Researcher: The target is a DinB-like domain-containing protein from Halobacillus.

Target sequence: MTMREVFLDQLAAIYDENNWFVCYEMSIQDLEDYQVHERPDDEQTHSIAELLNHLYFYNYRYLCRFRGEEIDELPRYYDTFQDHGTLSWRQVAASNSVVLSEFRKEIKRCSDEKLEKWATTLSHLFIHNAYHIGQVVHIRKQFGTWSLSPVVRG

Starting nanobody, numbered sequentially along the chain: QVQLQESGGGLVQAGGSLRLSCAKSGRTSDIFVDGWFRQAPGKEREFVAAINDGLLARNYADSVKGRFTILRDKGMNTAYLQMNSLEPEDTAVYYCAASEGPLFKPELFQFWGQGTQVTVSS

Predicted structure:
């Protein structure tokens, strides 16, 4: 497998194709408004909506960097788990899918040289997504809102 | 629907500055990206700048980088284009635009203003 094929496989695993674990799209399937705003155990675990804001924030900004678009420096103590705007959680969730789909297109068409330069960054971004997808699924199981039976290797 | 209203155009000498404003009204809660485009006589409309303020991200056409700044005021539901160091080549009708998606792709902008003339004299 080429490096490009490996990264496309990893992107699919966190985005839209179940593999060792459920992908992003499966993790949020059938969510209702009640299920996304409550923080479990109240102290160190963000709500699902907060996790979605956080994933969208980093996926979007790294897509911008990958495309050569400008991003501002973060203000001190910027809370990436908050929306900071007027978007609903459904809009955030849908926009994260748009971002991941665009990232797939960019990785397919970028030069091998660019892919090599970005390899470490992409690897960490995908691990970051997997980490928080695991949290989403865990929260759903804690609240009894995980009724899906996906076919996964793990 | 979303309605867009530009203001701030006019005549300015080369080297001068102008600030364009784009007020949005209607169903604006679905808007992710504000943008500015321009069209000189006999040319196609071209991308100038865009902002996704909620994600602290901006995009500029190469011809305006360092001279133009796009800004947003959430409280006034208004986007701005600050244009500095203006050149005669910046003469065009400027259009504000908006998108219900997060990407800066020019073809994804769905809502458009009527345009405001900017004329830069030598």
């Amino acid at each position: 497998m080429t490096m490009r094929e490996v990264f496309l496989d990893q992107l699919a695993a966190i985005y839209d194709e179940n593999n060792w674990f459920v992908c992003y799209e499966m993790s949020i399937q059938d969510l209702e408004d009640y299920q996304v705003h409550e923080r479990p155990d109240d102290e160190q675990t963000h709500s699902i909506a907060e996790l979605l804001n956080h994933l969208y924030f980093y996926n979007y900004r790294y897509l911008c960097r990958f495309r050569g678009e400008e991003i501002d420096e973060l203000p001190r103590y910027y809370d990436t788990f908050q929306d900071h705007g007027t978007l609903s959680w459904r809009q955030v969730a849908a926009s994260n899918s748009v971002v991941l789909s665009e990232f797939r297109k960019e990785i397919k068409r970028c030069s091998d040289e660019k892919l090599e330069k970005w390899a470490t960054t992409l690897s960490h971004l995908f691990i970051h997504n997997a980490y928080h997808i695991g949290q989403v699924v865990h929260i759903r199981k804690q609240f009894g809102t995980w009724s899906l039976s996906p076919v996964v290797r793990g | 629907q979303v309605q867009l209203q530009e203001s701030g155009g006019g005549l300015v000498q080369a080297g001068g500055s102008l600030r364009l404003s784009c007020a949005k009204s209607g169903r604006t809660s679905d808007i992710f990206v504000d943008g500015w485009f321009r069209q000189a006589p006999g040319k196609e409309r071209e991308f100038v700048a865009a902002i996704n303020d909620g994600l602290l991200a901006r995009n500029y056409a190469d011809s305006v980088k360092g001279r133009f700044t796009i800004l947003r005021d959430k409280g006034m539901n208004t986007a701005y284009l600050q244009m500095n160091s203006l050149e005669p080549e910046d003469t065009a009708v400027y259009y504000c635009a908006a998108s219900e998606g997060p990407l800066f792709k020019p073809e994804l902008f769905q809502f458009w203003g009527q345009g405001t003339q900017v004329t830069v004299s030598s």

Modeller: All the structures and binding outcomes here come from computation, not measurement.

Researcher: Is it true that swapping the binder's Leu55 to Tyr would leave binding unaffected?

Modeller: No, predicted binding drops sharply. Leu55, in CDR2, rests against the target's Tyr56, Phe57 and Tyr60, with a backbone hydrogen bond to Arg61. Tyrosine keeps these and reaches the target's Leu87, but the binder's Asn52 loses its hydrogen bond to target Tyr60. The larger ring may disturb its neighbours in this setting.

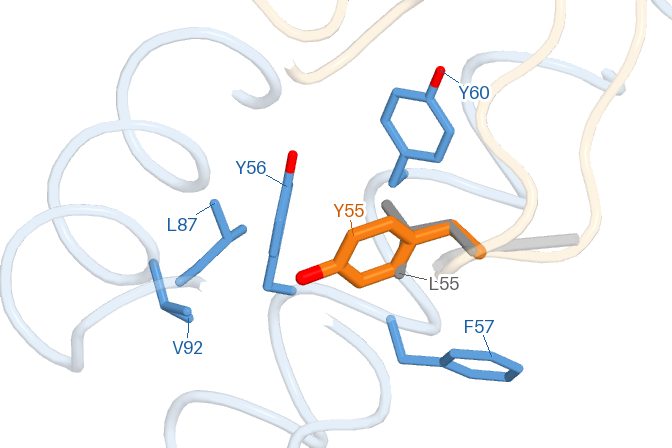
Leu55 to Tyr, with the old side chain gray, the new one orange, and target residues including Tyr56, Phe57, Tyr60 and Leu87 blue. Only one of the repeated predictions is pictured each time, with dashes for its possible hydrogen bonds; some don't hold up in repeat predictions, and the text doesn't count them.

Researcher: Any binding penalty from Asp30 to Glu together with Leu56 to Phe?

Modeller: Yes, a predicted penalty. In CDR1, the longer Glu30 loses aspartate's hydrogen bond to the target's Gln91. In CDR2, Phe56 keeps leucine's backbone bonds to target Arg61 and Asp72 and its packing on Asp72 and Tyr78, adding Phe57, Leu74 and Pro75. Either swap could be responsible.

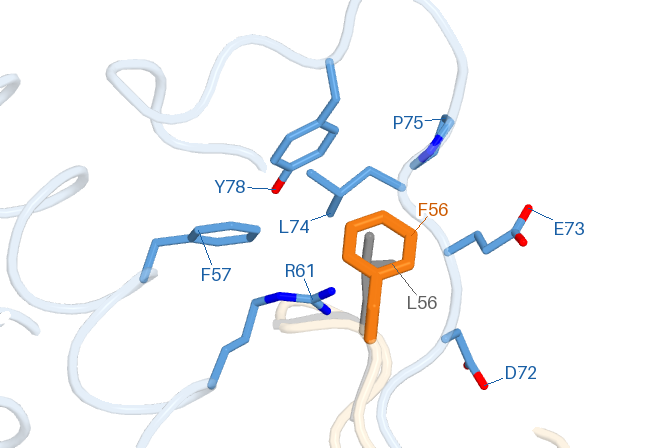
Leu56 to Phe among the target's Phe57, Arg61, Asp72, Leu74, Pro75 and Tyr78.

Researcher: Does binding survive Phe32 to Asp intact?

Modeller: Yes, essentially intact in the model, though the swap isn't kept. This CDR1 ring lies against the target's Leu87, Gln91 and Ser95. Aspartate gives up that packing and hydrogen-bonds to the target's Tyr56, so the ring appears dispensable.

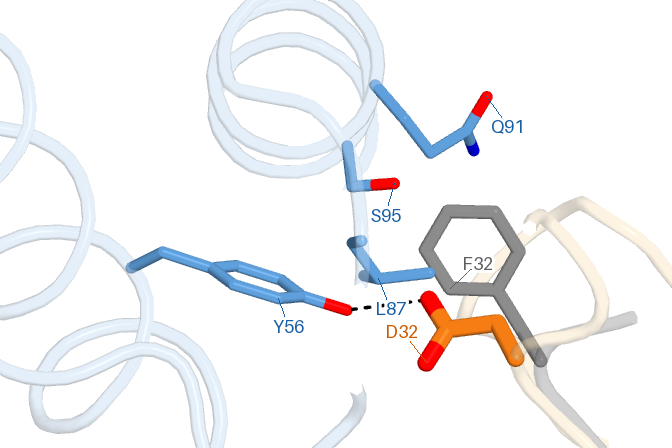
Phe32 to Asp near the target's Tyr56, Leu87, Gln91 and Ser95.

Researcher: What would you expect from Asn59 to Arg?

Modeller: Expect weaker binding. Asn59, in CDR2, leans on the target's Glu69. Arginine adds a salt bridge to that glutamate but also brings positive charge close to the target's Arg67. The repulsion may outweigh the attraction.

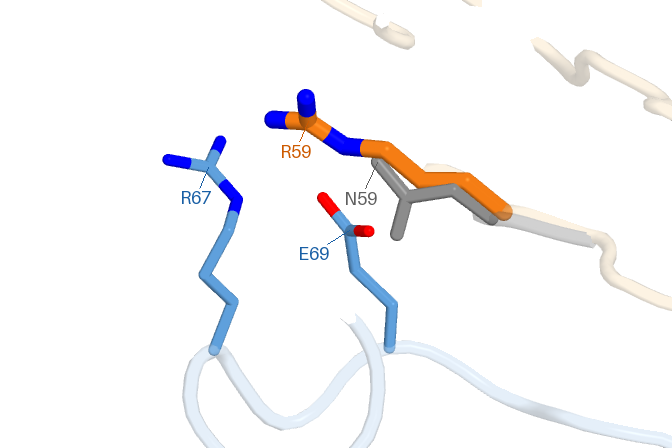
Asn59 to Arg beside the target's Arg67 and Glu69.

Researcher: Would Leu56 to Trp leave binding unaffected?

Modeller: No, predicted binding falls steeply, and the model finds no reliable placement for the binder. Leucine fits against the target's Asp72 and Tyr78 while its backbone bonds to Arg61 and Asp72. Tryptophan is probably too bulky for that arrangement.

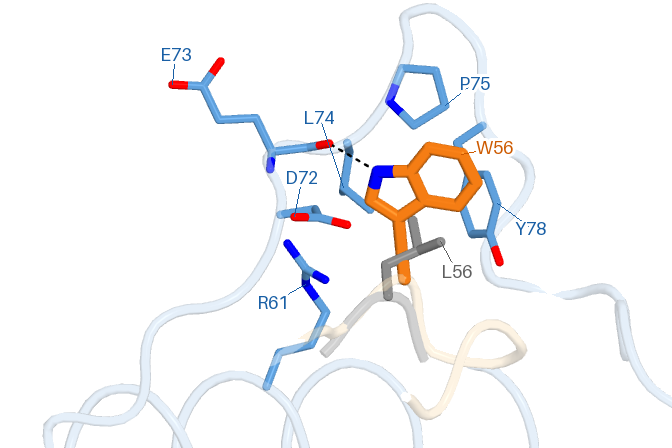
Leu56 to Trp with the target's Arg61, Asp72, Leu74, Pro75 and Tyr78.

Researcher: Is there a penalty for Ala57 to Gly?

Modeller: Yes, a large predicted one, with no dependable binding geometry. The methyl group of this CDR2 alanine sits on the target's Tyr60. Glycine removes it and makes the backbone more flexible, and either effect could unsettle the loop.

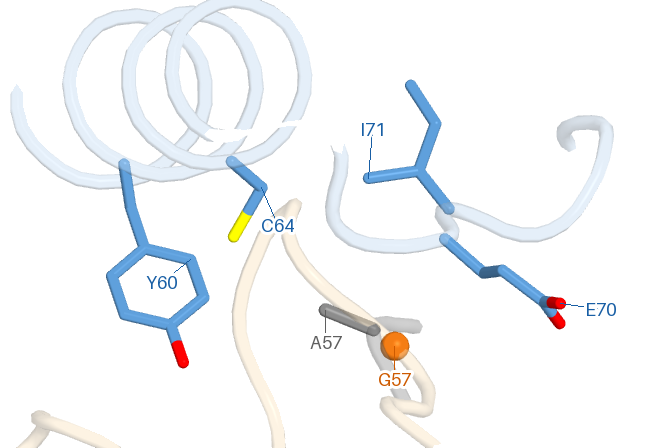
Ala57 to Gly, laid onto the earlier design's pose, near the target's Tyr60, Cys64, Glu70 and Ile71.

Researcher: Does binding come through Phe104 to Trp intact?

Modeller: No, it weakens greatly in the prediction, and how the binder would sit becomes uncertain. Phe104, in CDR3, lies against the target's Glu69. My inference is that the site lacks room for a larger ring system.

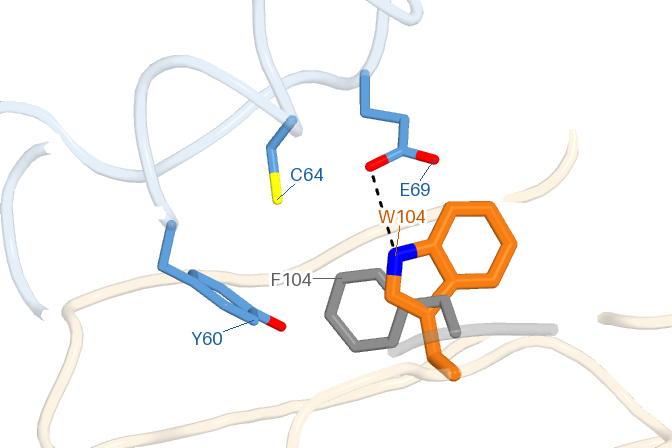
Phe104 to Trp near the target's Tyr60, Cys64 and Glu69.

Researcher: What would you expect if Gly54 to Ala and Ala57 to Val were applied together?

Modeller: Expect much weaker binding. In CDR2, Gly54 only grazes the target, whereas Ala54 makes a backbone hydrogen bond to its Tyr78. Val57 extends alanine's contact with target Tyr60 to Cys64 and Ile71. These gains don't explain the loss. Branched valine might crowd the site, but the variant doesn't separate the swaps.

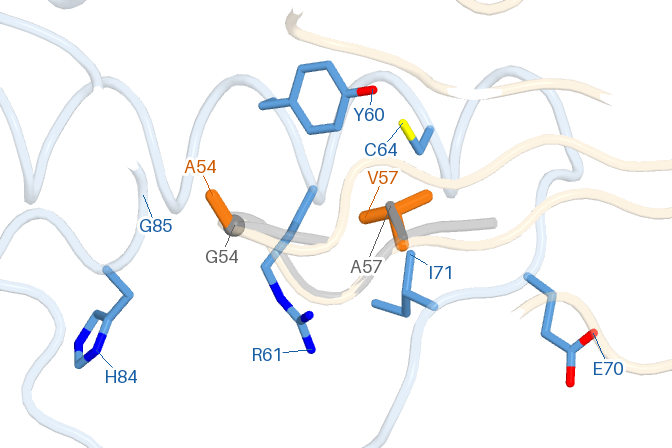
Gly54 to Ala and Ala57 to Val, with the target's Tyr60, Cys64, Ile71, His84 and Gly85.

Researcher: Is it true that Arg58 to Ser would make no difference?

Modeller: No, modelled binding drops. Serine keeps this CDR2 position's backbone pairing with the target's Glu70 but loses the salt bridge to Asp72. The binder's Leu56 also trades packing on Asp72 for Pro75. This acidic target loop seems to favor a side chain that can reach its carboxylates.

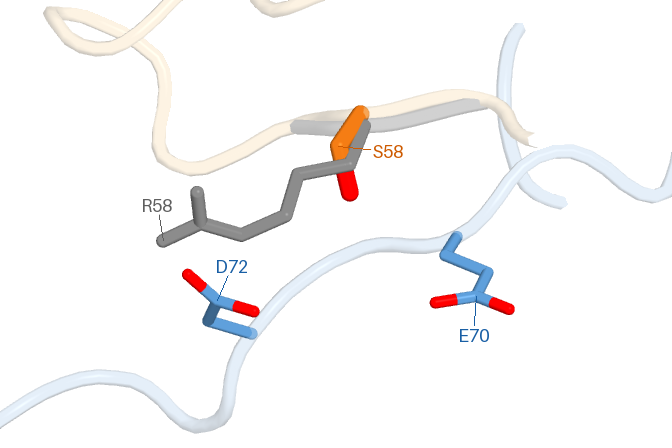
Arg58 to Ser beside the target's Glu70 and Asp72.

Researcher: Any penalty from Leu55 to Tyr combined with Arg58 to His?

Modeller: None predicted, and no bonus either, so the starting sequence remains the best design so far. Tyr55 again reaches the target's Leu87. His58 replaces the salt bridge with hydrogen bonds to target Glu70 and Asp72, and packs on Glu70. Meanwhile, the binder's Leu56 loses its bond to Arg61 and its packing on Asp72, and the binder's Tyr60 leaves Glu70. Since Tyr55 alone fares so poorly, histidine appears to compensate, perhaps by letting the loop settle differently.

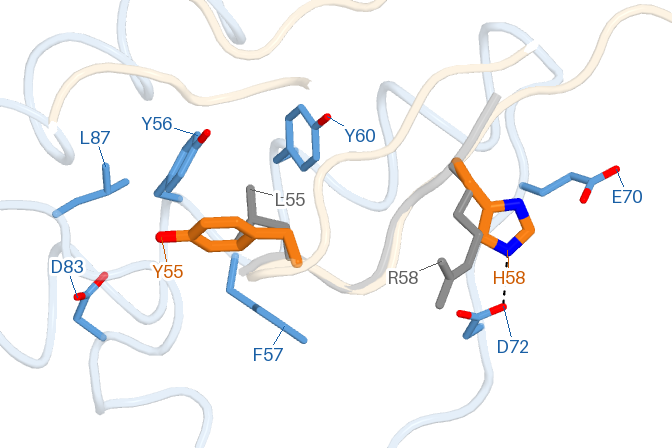
Leu55 to Tyr and Arg58 to His, with the target's Tyr56, Phe57, Tyr60, Glu70, Asp72 and Leu87.

Researcher: Does binding survive Phe32 to Leu?

Modeller: Yes, and it is predicted to improve, making this the best design so far. Leucine keeps the contact with the target's Leu87 and lets go of Gln91 and Ser95, while the binder's Leu56 stops packing on Asp72. Lost contacts don't explain a gain, but a smaller hydrophobic side chain may suit Leu87 better than either the ring or aspartate.

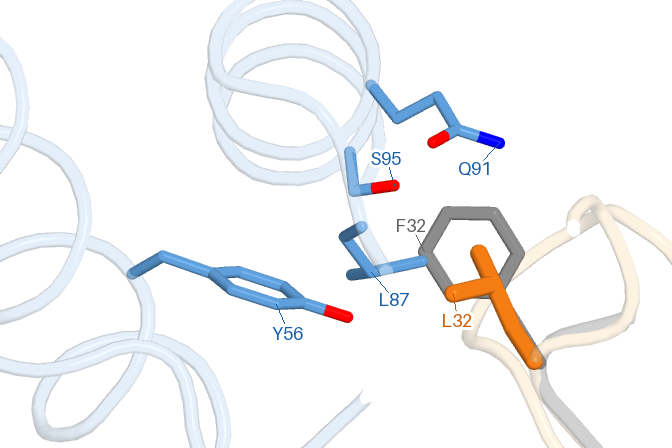
Phe32 to Leu near the target's Tyr56, Leu87, Gln91 and Ser95.

Researcher: What would you expect from adding Gly54 to Asn?

Modeller: Expect stronger binding, probably, so it joins Leu32 in the best design so far. Glycine only brushes the target's Tyr78, while asparagine also skims the loop from Asp83 to Leu87. The binder's Leu56 regains its packing on Asp72. With such light direct contact, the benefit may come through the shape of CDR2.

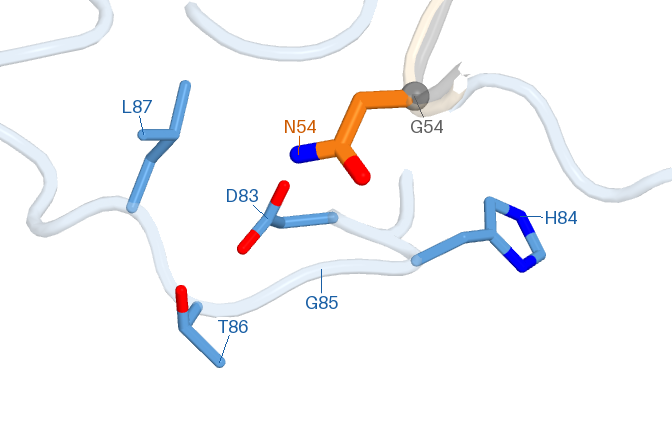
Gly54 to Asn alongside the target's Asp83, His84, Gly85, Thr86 and Leu87.

Researcher: Would Ser29 to Leu leave binding unaffected?

Modeller: Yes, essentially unaffected in the prediction, and serine stays. Both side chains at this CDR1 position make only glancing contact around the target's Thr86 and Gln91, so leucine apparently finds little to bury itself against.

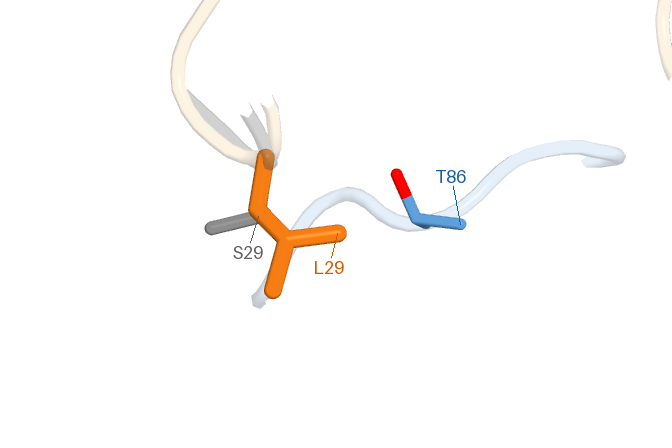
Ser29 to Leu near the target's Thr86.

Researcher: Any binding penalty from Asp30 to Ile with Leu56 to Ile?

Modeller: Yes, the model predicts one. Ile30 cannot make aspartate's hydrogen bond to the target's Gln91. Ile56 keeps the backbone bond to target Arg61 but leaves Asp72 and Tyr78 for Tyr56, Phe57 and Tyr60, losing its backbone pairing with Asp72. Branching next to the backbone may shift the loop, though either swap could carry the cost.

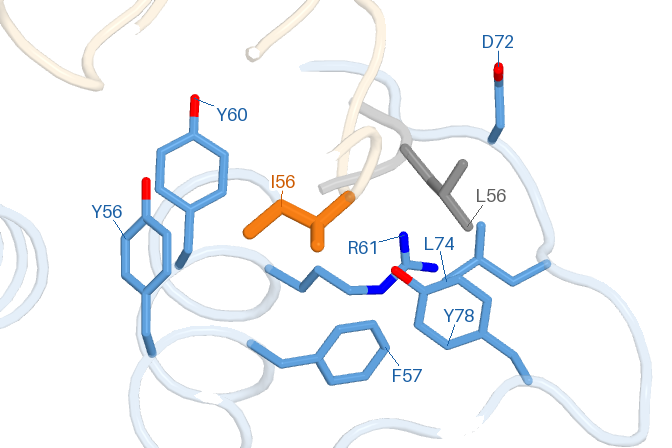
Leu56 to Ile among the target's Tyr56, Phe57, Tyr60, Arg61, Asp72 and Tyr78.

Researcher: Does binding survive Pro102 to Leu intact?

Modeller: No, predicted binding weakens severely, and no convincing complex emerges. This CDR3 proline nestles against the target's Tyr56, Tyr60, Ser95 and Val98, with a backbone hydrogen bond to Tyr60. Leucine is larger and lacks proline's backbone constraint, so it probably spoils the fit, the loop's shape or both.

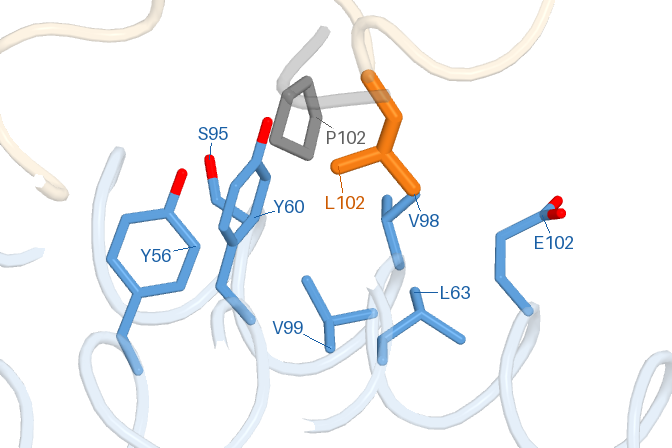
Pro102 to Leu amid the target's Tyr56, Tyr60, Ser95 and Val98.

Researcher: What would you expect from Leu55 to Thr plus Arg58 to Lys?

Modeller: Expect weaker binding, likely. Thr55 still meets the target's Tyr56, Phe57 and Tyr60, and Lys58 keeps the salt bridge to Asp72. The binder's Leu56 trades packing on Asp72 for Phe57, and its Asn52 and Asn54 gain contacts. These changes offer no clear explanation. Smaller, more polar threonine may cover the aromatic patch less well, but lysine could also contribute.

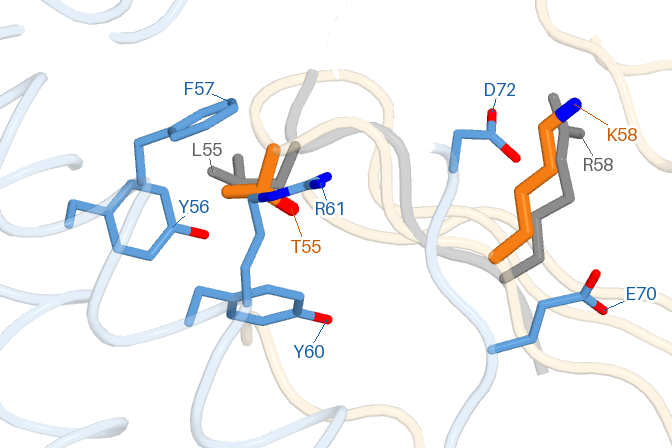
Leu55 to Thr and Arg58 to Lys, with the target's Tyr56, Phe57, Tyr60, Glu70 and Asp72.

Researcher: Is it true that Gly101 to Asn with Phe104 to Leu would leave binding unaffected?

Modeller: No, predicted binding rises, and both CDR3 swaps are kept. Asn101 just reaches the target's Val98, where glycine has no steady contact, and Leu104 retains the packing on Glu69. Elsewhere, the binder's Ser29 gains a backbone hydrogen bond to Gln91 and its Lys105 settles against Arg67, while Pro102 loses touch with target Tyr56. A smaller residue at 104 may ease the fit, consistent with the tryptophan result, but neither swap can take the credit alone.

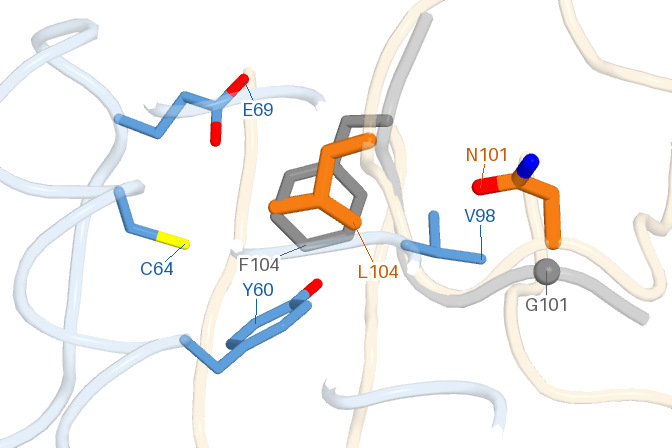
Gly101 to Asn and Phe104 to Leu, with the target's Tyr60, Cys64, Glu69 and Val98.

Researcher: Which design is best overall?

Modeller: The one combining Phe32 to Leu, Gly54 to Asn, Gly101 to Asn and Phe104 to Leu. It is predicted to bind far better than the start, with a confidently modelled interface.

Final sequence: QVQLQESGGGLVQAGGSLRLSCAKSGRTSDILVDGWFRQAPGKEREFVAAINDNLLARNYADSVKGRFTILRDKGMNTAYLQMNSLEPEDTAVYYCAASENPLLKPELFQFWGQGTQVTVSS

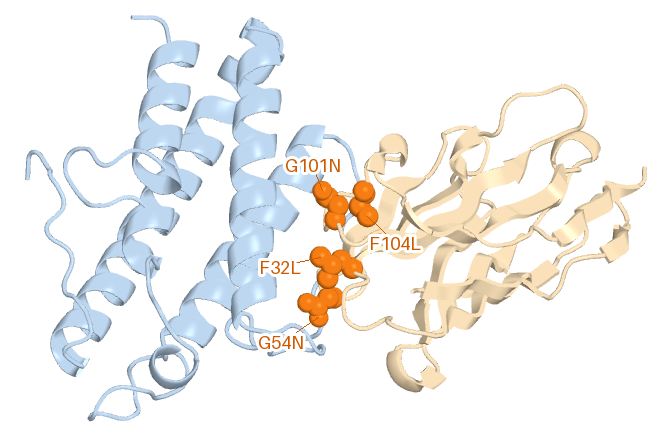
The whole final complex, with the target pale blue, the binder pale orange and side chains that differ from the start as orange spheres.

Researcher: What does this target want from a binder?

Modeller: The predictions favor a close fit around the target's Tyr60, supplied by the binder's Asn52, Leu55, Ala57 and Pro102. That means a hydrogen-bonding side chain at 52, a medium hydrophobic one at 55, a methyl at 57 and proline's compact ring at 102. Along the target's acidic loop, they favor backbone pairing from Leu56 and Arg58, with a side chain at 58 able to bond to Asp72.

Around that core, the preferred design has leucines at 32 and 104, against target Leu87 and Glu69, and asparagines at 54 and 101, though 101 and 104 are supported only as a pair. It retains Asp30 for target Gln91, and Leu103 and Lys105 for target Glu102.

The predictions argue against tryptophan at binder positions 56 or 104, glycine at 57, serine at 58, arginine at 59, leucine at 102, and tyrosine at 55 on its own. Extra contacts often accompany weaker predicted binding here, so fit appears to matter more than bulk.